Designing a minibinder for a DUF309 protein

A tryptophan on one of the target's helices offers a broad ring for a binder to lean on, with acidic and basic side chains nearby. The target is a DUF309 domain-containing protein from Allobacillus, and the binder is a 90-residue helical minibinder. All structures here are computed, so every effect on binding is a prediction.

Target sequence: MYPKQFLEYLYEFHYTRDYFECHEVLEDFWKNKTEMKRDSVWTGLIQLAVSLYHYRRGNMVGAKKLIDRCNEKLMEHPDELDCLGLSNRELLTLVSDLQYNIDANVPYKSVDLPIASEKLKEKLQHFAIQKNEHTEYAYQVTDERVIHRHLKEFRNDH

Starting binder: SRREEERKELLKELKFLLYKLILFDEYAYSSEEKEAMFRRAEELARRLAHTEAFREFIEELEREAASTSDEEEREEIERYVELFRRILRQ

Folding the sequences together gives this model.
Amino acid sequence: MYPKQFLEYLYEFHYTRDYFECHEVLEDFWKNKTEMKRDSVWTGLIQLAVSLYHYRRGNMVGAKKLIDRCNEKLMEHPDELDCLGLSNRELLTLVSDLQYNIDANVPYKSVDLPIASEKLKEKLQHFAIQKNEHTEYAYQVTDERVIHRHLKEFRNDH
Amino acid sequence: SRREEERKELLKELKFLLYKLILFDEYAYSSEEKEAMFRRAEELARRLAHTEAFREFIEELEREAASTSDEEEREEIERYVELFRRILRQ
Repeated sequence: MYPKQFLEYLYEFHYTRDYFECHEVLEDFWKNKTEMKRDSVWTGLIQLAVSLYHYRRGNMVGAKKLIDRCNEKLMEHPDELDCLGLSNRELLTLVSDLQYNIDANVPYKSVDLPIASEKLKEKLQHFAIQKNEHTEYAYQVTDERVIHRHLKEFRNDH
Repeated sequence: SRREEERKELLKELKFLLYKLILFDEYAYSSEEKEAMFRRAEELARRLAHTEAFREFIEELEREAASTSDEEEREEIERYVELFRRILRQ
């Protein structure tokens, strides 16, 4: 029903705030399990994670570029967002708020994706419990390995 | 055929590398990593030159450039199309 890689994206997005890992997981899914279309809900969700990665690191130029691209991709696929169990309306509002805050140089603050499907919420909680590493949403992350995951010394060994 | 499957895999890799460079921004990768991805993509394009699949991919990129509203993204796609068309002329 929900792709496992989408559940993994949601887990990393909320429970670890490891946005680099979010992009790795969903990018592999996009490459291997879809037609790899440039204009898709998947590329929009990947761009959201990459934007937040840069935002937390203080790269406001990169954060803005990616959030604007994210907005354009997601606006074109509202029904697919709903089919994934997200509130398309609330998600587009969240993205618009991020666009404004980045432009205004508001400091980074974690955000939660608007999950509308109760079934998706339950599957995500179950996924997190089975991982047995993080069982509630993270709100602040200070781990340098997560914040700078793009660096070779901090990359996950998969 | 085995050659056709190999060409499909090479094209998939080329498309993946190109879209990573265009869509997900250089800020996620080091300059060294991006340069390696670009050199691999150029190598794949040269191996796929004169195949029907590669010509079809170039035409797809041209349609995407014509329909995208992001000017930076369009310009980047157009630069790759120009490179690939030069490869076809060799």

The starting binder is the first running best. Substitutions always refer to the binder.

1. Binder Y19 rests on target W30 and R38, while K20, E33 and E73 form salt bridges, the first with target E27. Does Y19L+K20A+E33T+E73S improve affinity? Result: No, predicted affinity drops sharply. Binder L19 retains only W30, and the shortened polar positions lose their salt bridges. These combined losses probably explain the drop.

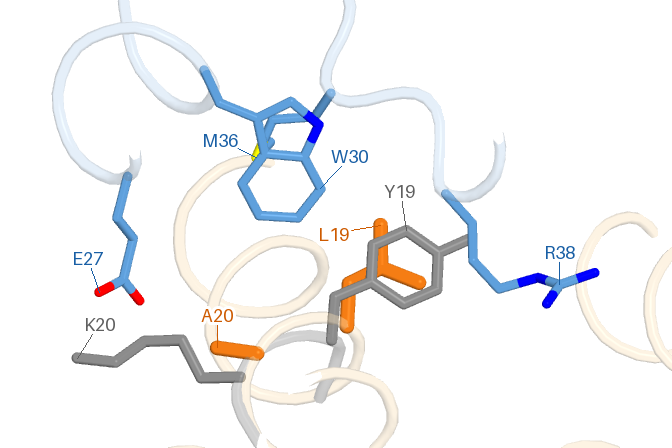
Y19L and K20A near target E27, W30 and R38, with old side chains gray, new ones orange and target residues blue. Dashes in these pictures mark polar contacts in a single prediction; the text counts only contacts that most of the models share.

2. Besides binder Y19 on target W30 and R38, the site holds binder E73, paired with target R38, R69 and K73. Is the interaction likely to be reinforced by Y19V+E73D? Result: No, it is likely to be severely undermined. The model cannot place this variant reliably, so there are no contacts to explain why.

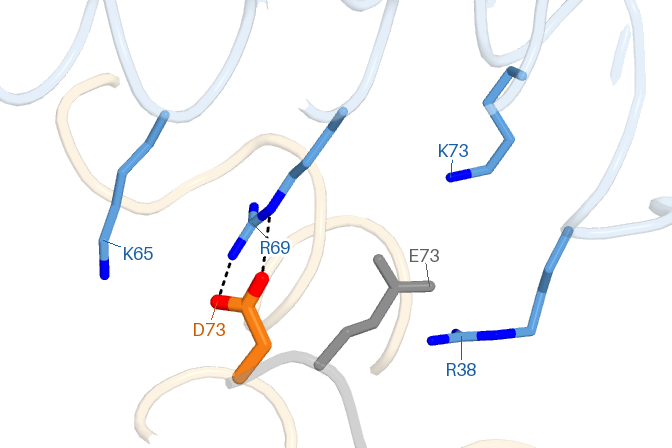
E73D with target R38, K65, R69 and K73.

3. Binder I22 bonds to target R69 through its backbone, E33 pairs with target R155, and D25 and T68 contribute little. Would I22W+D25E+E33W+T68W leave binding unaffected? Result: No, predicted binding drops. Binder W68 settles against target R38, but binder E64 loses that arginine and the R155 bridge disappears. The added bulk seems a poor exchange for these charge pairs.

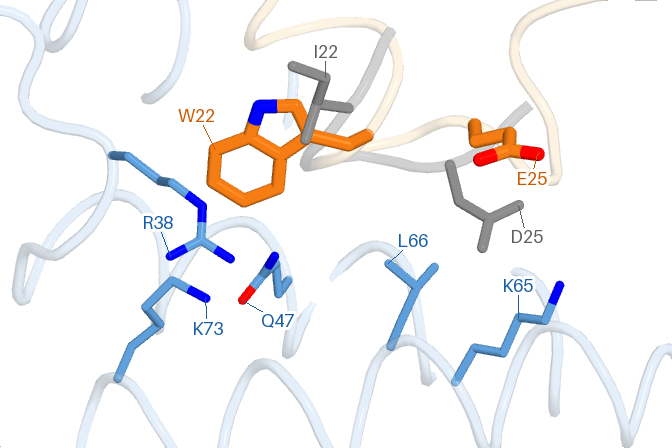
D25E and I22W near target R38, Q47 and K65.

4. Binder K15 lies against target M36, and S67 grazes target R38. Would K15E+S67A be worth keeping? Result: No, modelled binding declines steeply. Binder E15 still touches M36, so the contacts explain little. Losing a positive charge near target E35 may matter.

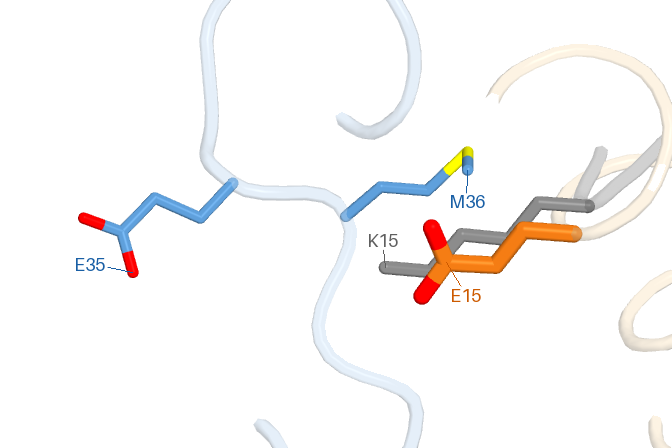
K15E beside target E35 and M36.

5. Binder F16 covers target E27, W30, K31 and M36. Binder K20 pairs with target E27, Y29 bonds to target H23, and E73 holds the basic cluster. Is binding increased, decreased or unchanged by F16H+K20W+Y29W+E73D? Result: Greatly decreased, in the prediction. The binder shifts, its H16 only skims the surface, and its D73 keeps R38 alone. The new tryptophans reach target H23 and H150, apparently without making up the loss.

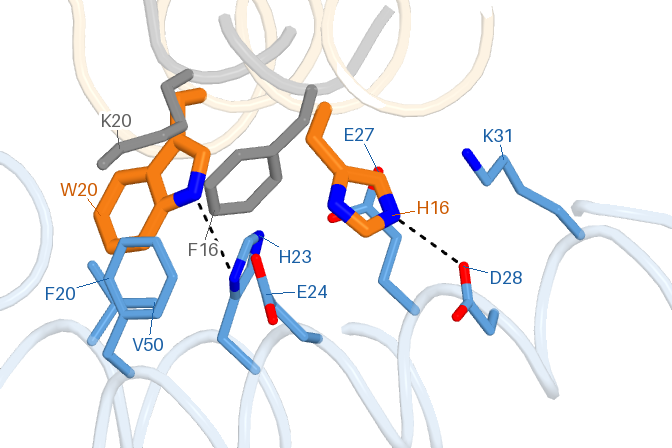
F16H and K20W near target H23, E27 and K31, with the old binder laid onto the new pose.

6. Binder K20 pairs with target E27, and binder E72 with target K65. Would binding be better or worse after K20R+E72G? Result: Better, by prediction, and this variant becomes the running best. Binder R20 preserves its bridge, while G72 gives up K65. Nearby, binder E73 now packs against target R69 and binder D70 gains a backbone bond to target E72. Glycine may let this region settle closer, though neither substitution is tested alone.

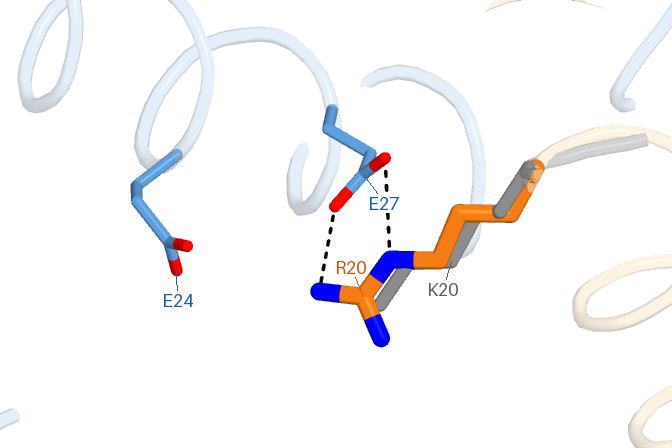
K20R facing target E24 and E27.

7. Binder L23 sits against target W30, R38 and T43. In the loops, binder E26 pairs with target K65, Y27 lies along target H54 and G62, and S69 bonds to target E72. Does L23N+E26Q+Y27S+S69Y improve affinity? Result: No, computed affinity falls a long way. Binder N23 and S27 make hydrogen bonds but surrender their packing, and neutral Q26 releases K65. The lost nonpolar cover and charge pairing probably outweigh the new bonds.

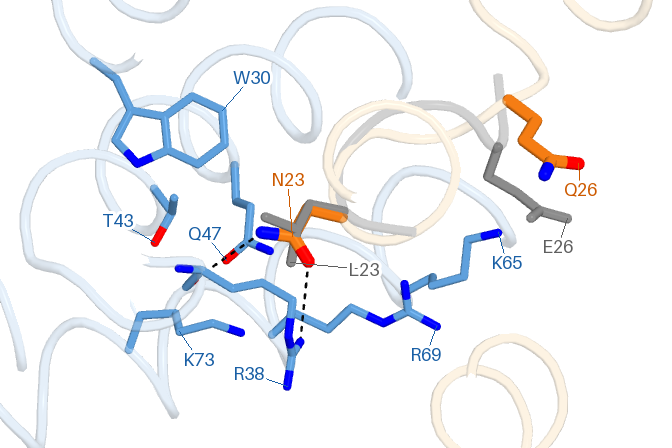
L23N and E26Q near target W30, R38, T43 and K65.

8. Binder Y19 covers target W30 and R38, Y27 lines the stretch from target H54 to G62, and E33 and E73 hold basic partners. Is the interaction likely to be reinforced by Y19H+Y27F+E33W+E73W? Result: No, it is likely to be badly undermined. Binder H19 loses R38, F27 disengages, and both tryptophans forfeit salt bridges. Neutral rings appear to be poor stand-ins for these acids.

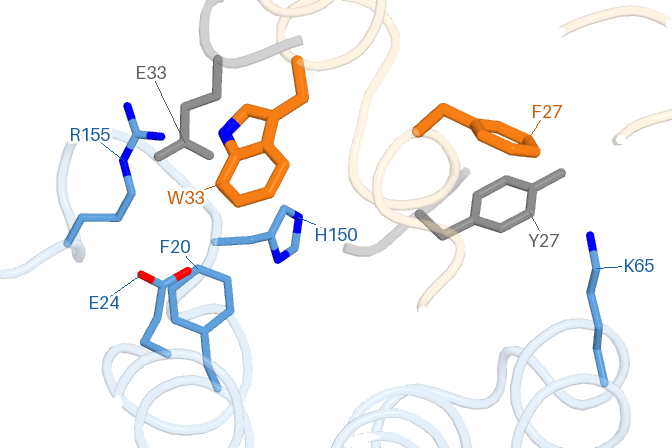
Y27F and E33W near target F20, H150 and R155, with the old binder laid onto the new pose.

9. Binder E26 pairs with target K65 and E64 with target R38, while A28 just reaches target F20 and V50, and I77 brushes R38. Would E26D+A28M+E64D+I77L leave binding unaffected? Result: No, predicted binding rises, making this the running best. Binder M28 fills a patch formed by target F20, H23, V50 and Y53. Binder D26 keeps K65 and adds hydrogen bonds to target H54 and G62, D64 retains R38, and L77 stays peripheral. The loop's closer fit is a plausible cause, although the credit cannot be divided.

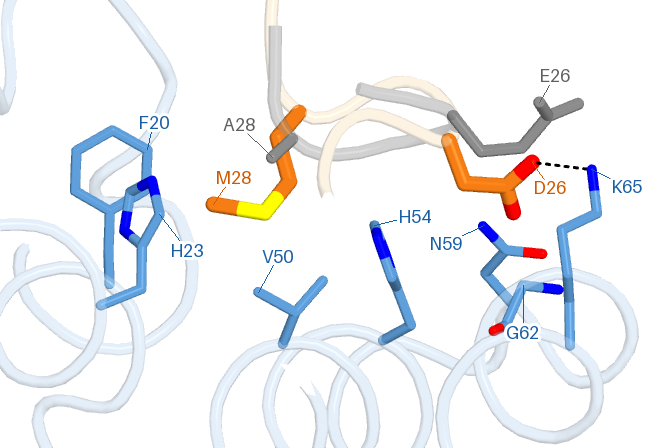
A28M and E26D among target F20, H23, V50, H54, G62 and K65.

10. Binder F16 packs around target W30, and binder E73 faces target R38, R69 and K73. Would F16Y+E73K be worth keeping? Result: No, expected binding declines. Binder Y16 preserves the packing and adds a hydrogen bond to target E27, but the new lysine loses the salt bridges. Giving up an acid among positive charges is the likelier cost.

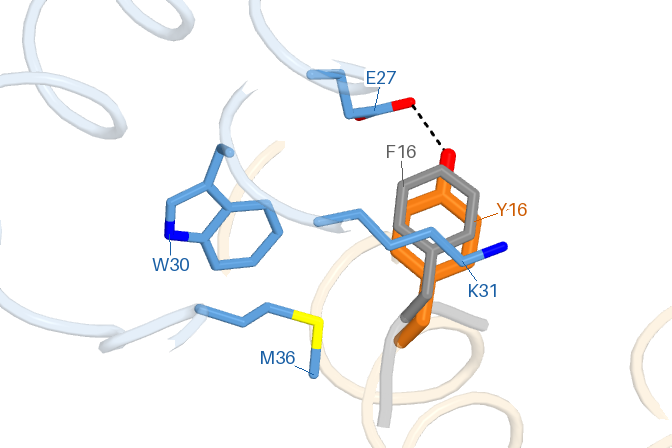
F16Y against target E27, W30, K31 and M36.

11. Binder I22 meets target R69 through its backbone, and Q90 has no lasting contact. Is binding increased, decreased or unchanged by I22V+Q90E? Result: Essentially unchanged in the model, and the running best stands. Binder V22 keeps the backbone bond and E90 stays clear, which probably explains the tolerance.

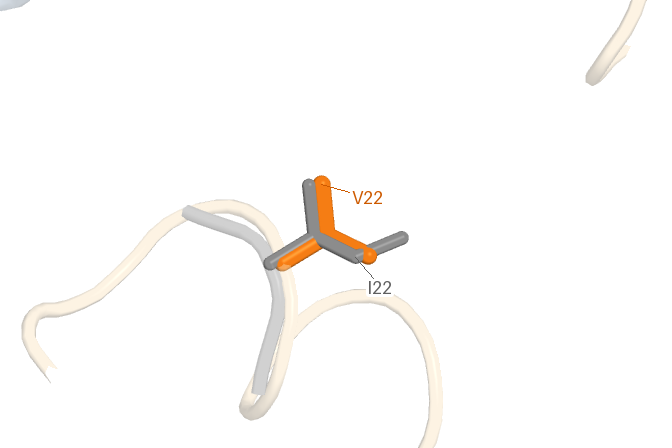
I22V, with no target residue close enough to be drawn.

12. Binder F16 spans the patch around target W30, E33 pairs with target R155, E60 pairs with target K37, and L77 brushes target R38. Would binding be better or worse after F16L+E33H+E60D+L77P? Result: Much worse, the model suggests. Binder L16 loses W30 and M36, and both salt bridges vanish. Proline may also disturb the binder's fourth helix.

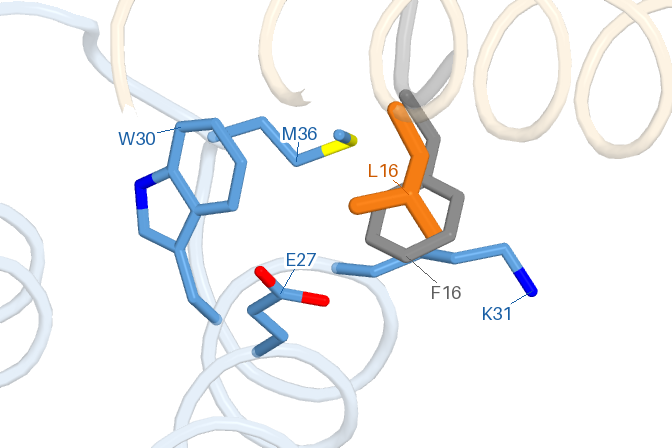
F16L beside target E27, W30, K31 and M36.

13. Binder K15 touches target M36 and bonds to the backbone of target E35, while I22 bonds to target R69. Does K15M+I22Y improve affinity? Result: No, predicted affinity drops heavily. Binder M15 keeps M36 but cannot make lysine's hydrogen bond. Binder Y22 reaches target R38, yet binder S67 loses that partner and E60 loses target K37. The missing amine and crowding by the ring could both contribute.

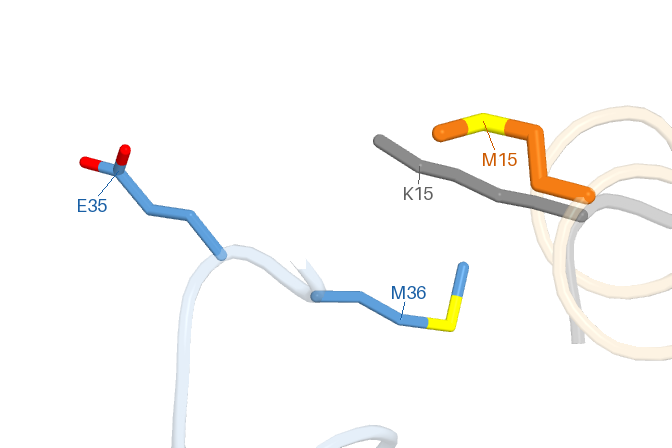
K15M next to target E35 and M36.

14. Binder K15 holds target E35 and M36, M28 occupies the target F20 patch, and D25 and L77 make only glancing contact. Is the interaction likely to be reinforced by K15I+D25E+M28F+L77W? Result: No, it is likely to be undermined. Binder F28 and W77 add packing, but I15 loses the E35 bond, E25 brings negative charge close to target E27, and R20 loses its salt bridges. The polar costs seem to dominate.

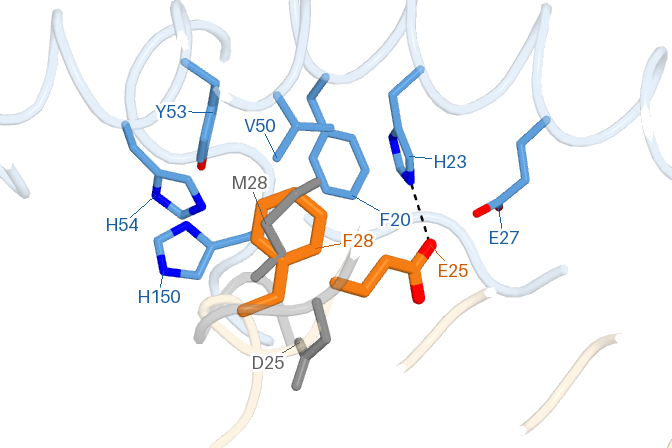
M28F and D25E near target F20, H23, E27, V50 and Y53.

15. Binder D70 pairs with target R69, and binder E73 with target R38, R69 and K73. Would D70Q+E73A leave binding unaffected? Result: No, computed binding drops sharply. Both neutral replacements merely skim R69, suggesting that this basic cluster needs opposing charge.

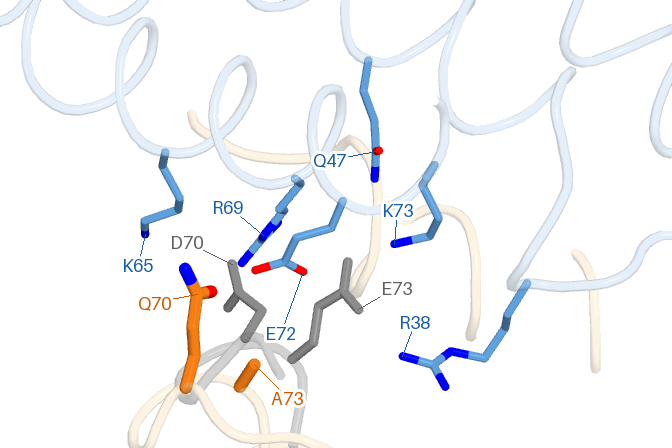
E73A and D70Q near target R38, R69 and K73.

16. Binder Y27 now only grazes target H54, N59 and H150, while M28 fills the target F20 patch. Would Y27V+M28I be worth keeping? Result: Not especially; predicted binding barely changes, so the running best stays. Binder I28 touches the same residues as methionine, and V27 rests on H54. The patch seems to accept either aliphatic side chain.

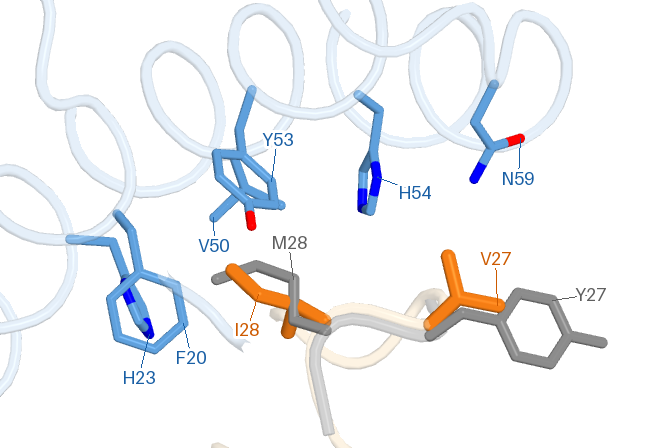
M28I and Y27V near target F20, V50, Y53 and H54.

17. Binder D25 grazes target H54, while D64, D70 and E73 pair with the cluster of target R38, R69 and K73. Is binding increased, decreased or unchanged by D25A+D64E+D70L+E73D? Result: Decreased, according to the model. Binder A25 loses touch and E64 keeps R38, but L70 trades a salt bridge for packing. The shorter D73 misses target K73 and sits near target E72, so poorer charge matching is a likely reason.

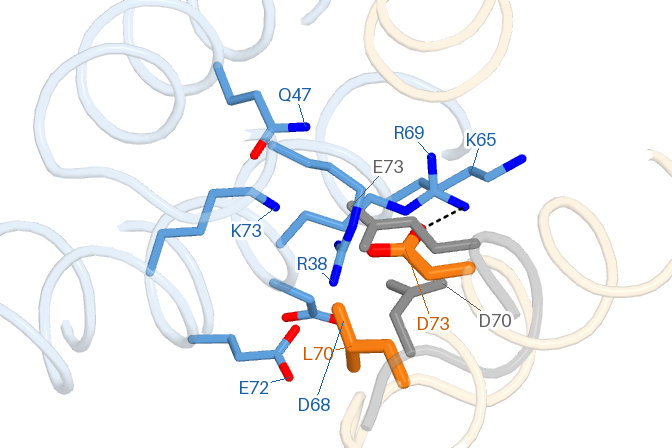
E73D and D70L near target R38, R69, E72 and K73.

The overall best is variant 9, which carries K20R+E72G and E26D+A28M+E64D+I77L. It is predicted to bind far better than the start, with a confidently modelled interface.

Final binder: SRREEERKELLKELKFLLYRLILFDDYMYSSEEKEAMFRRAEELARRLAHTEAFREFIEELERDAASTSDEGEREELERYVELFRRILRQ

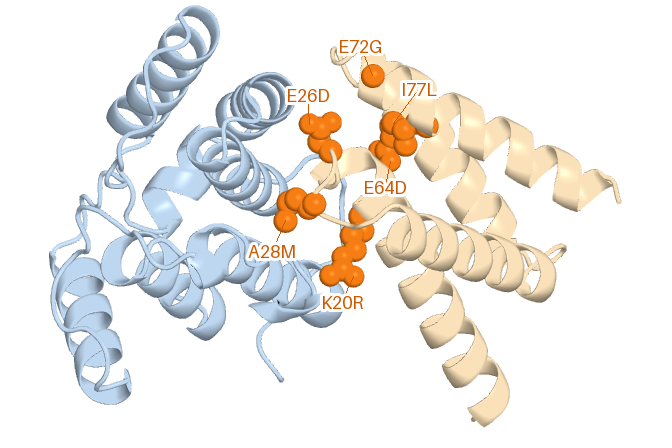
The final complex, with the target pale blue, the binder pale orange and side chains that differ from the start as orange spheres.

The predictions favor covering target W30 with aromatic side chains at binder positions 16, 19 and 24 and leucine at 23, though F24 is never varied. They also favor methionine or isoleucine at binder position 28, against target F20, V50 and Y53.

Around this packing, the models prefer matched charges: binder K15 near target E35, binder R20 facing target E24 and E27, and binder acids at 26 for target K65, 33 for R155, 60 for K37, 64 for R38 and 70 for R69. Binder E73 serves target R38, R69 and K73 together, and every variant replacing it fares worse, even with aspartate.

The predictions argue against removing these charges, shrinking the side chains over target W30, or placing a large ring at binder position 22. Because every variant combines substitutions, the evidence for any single position remains an inference.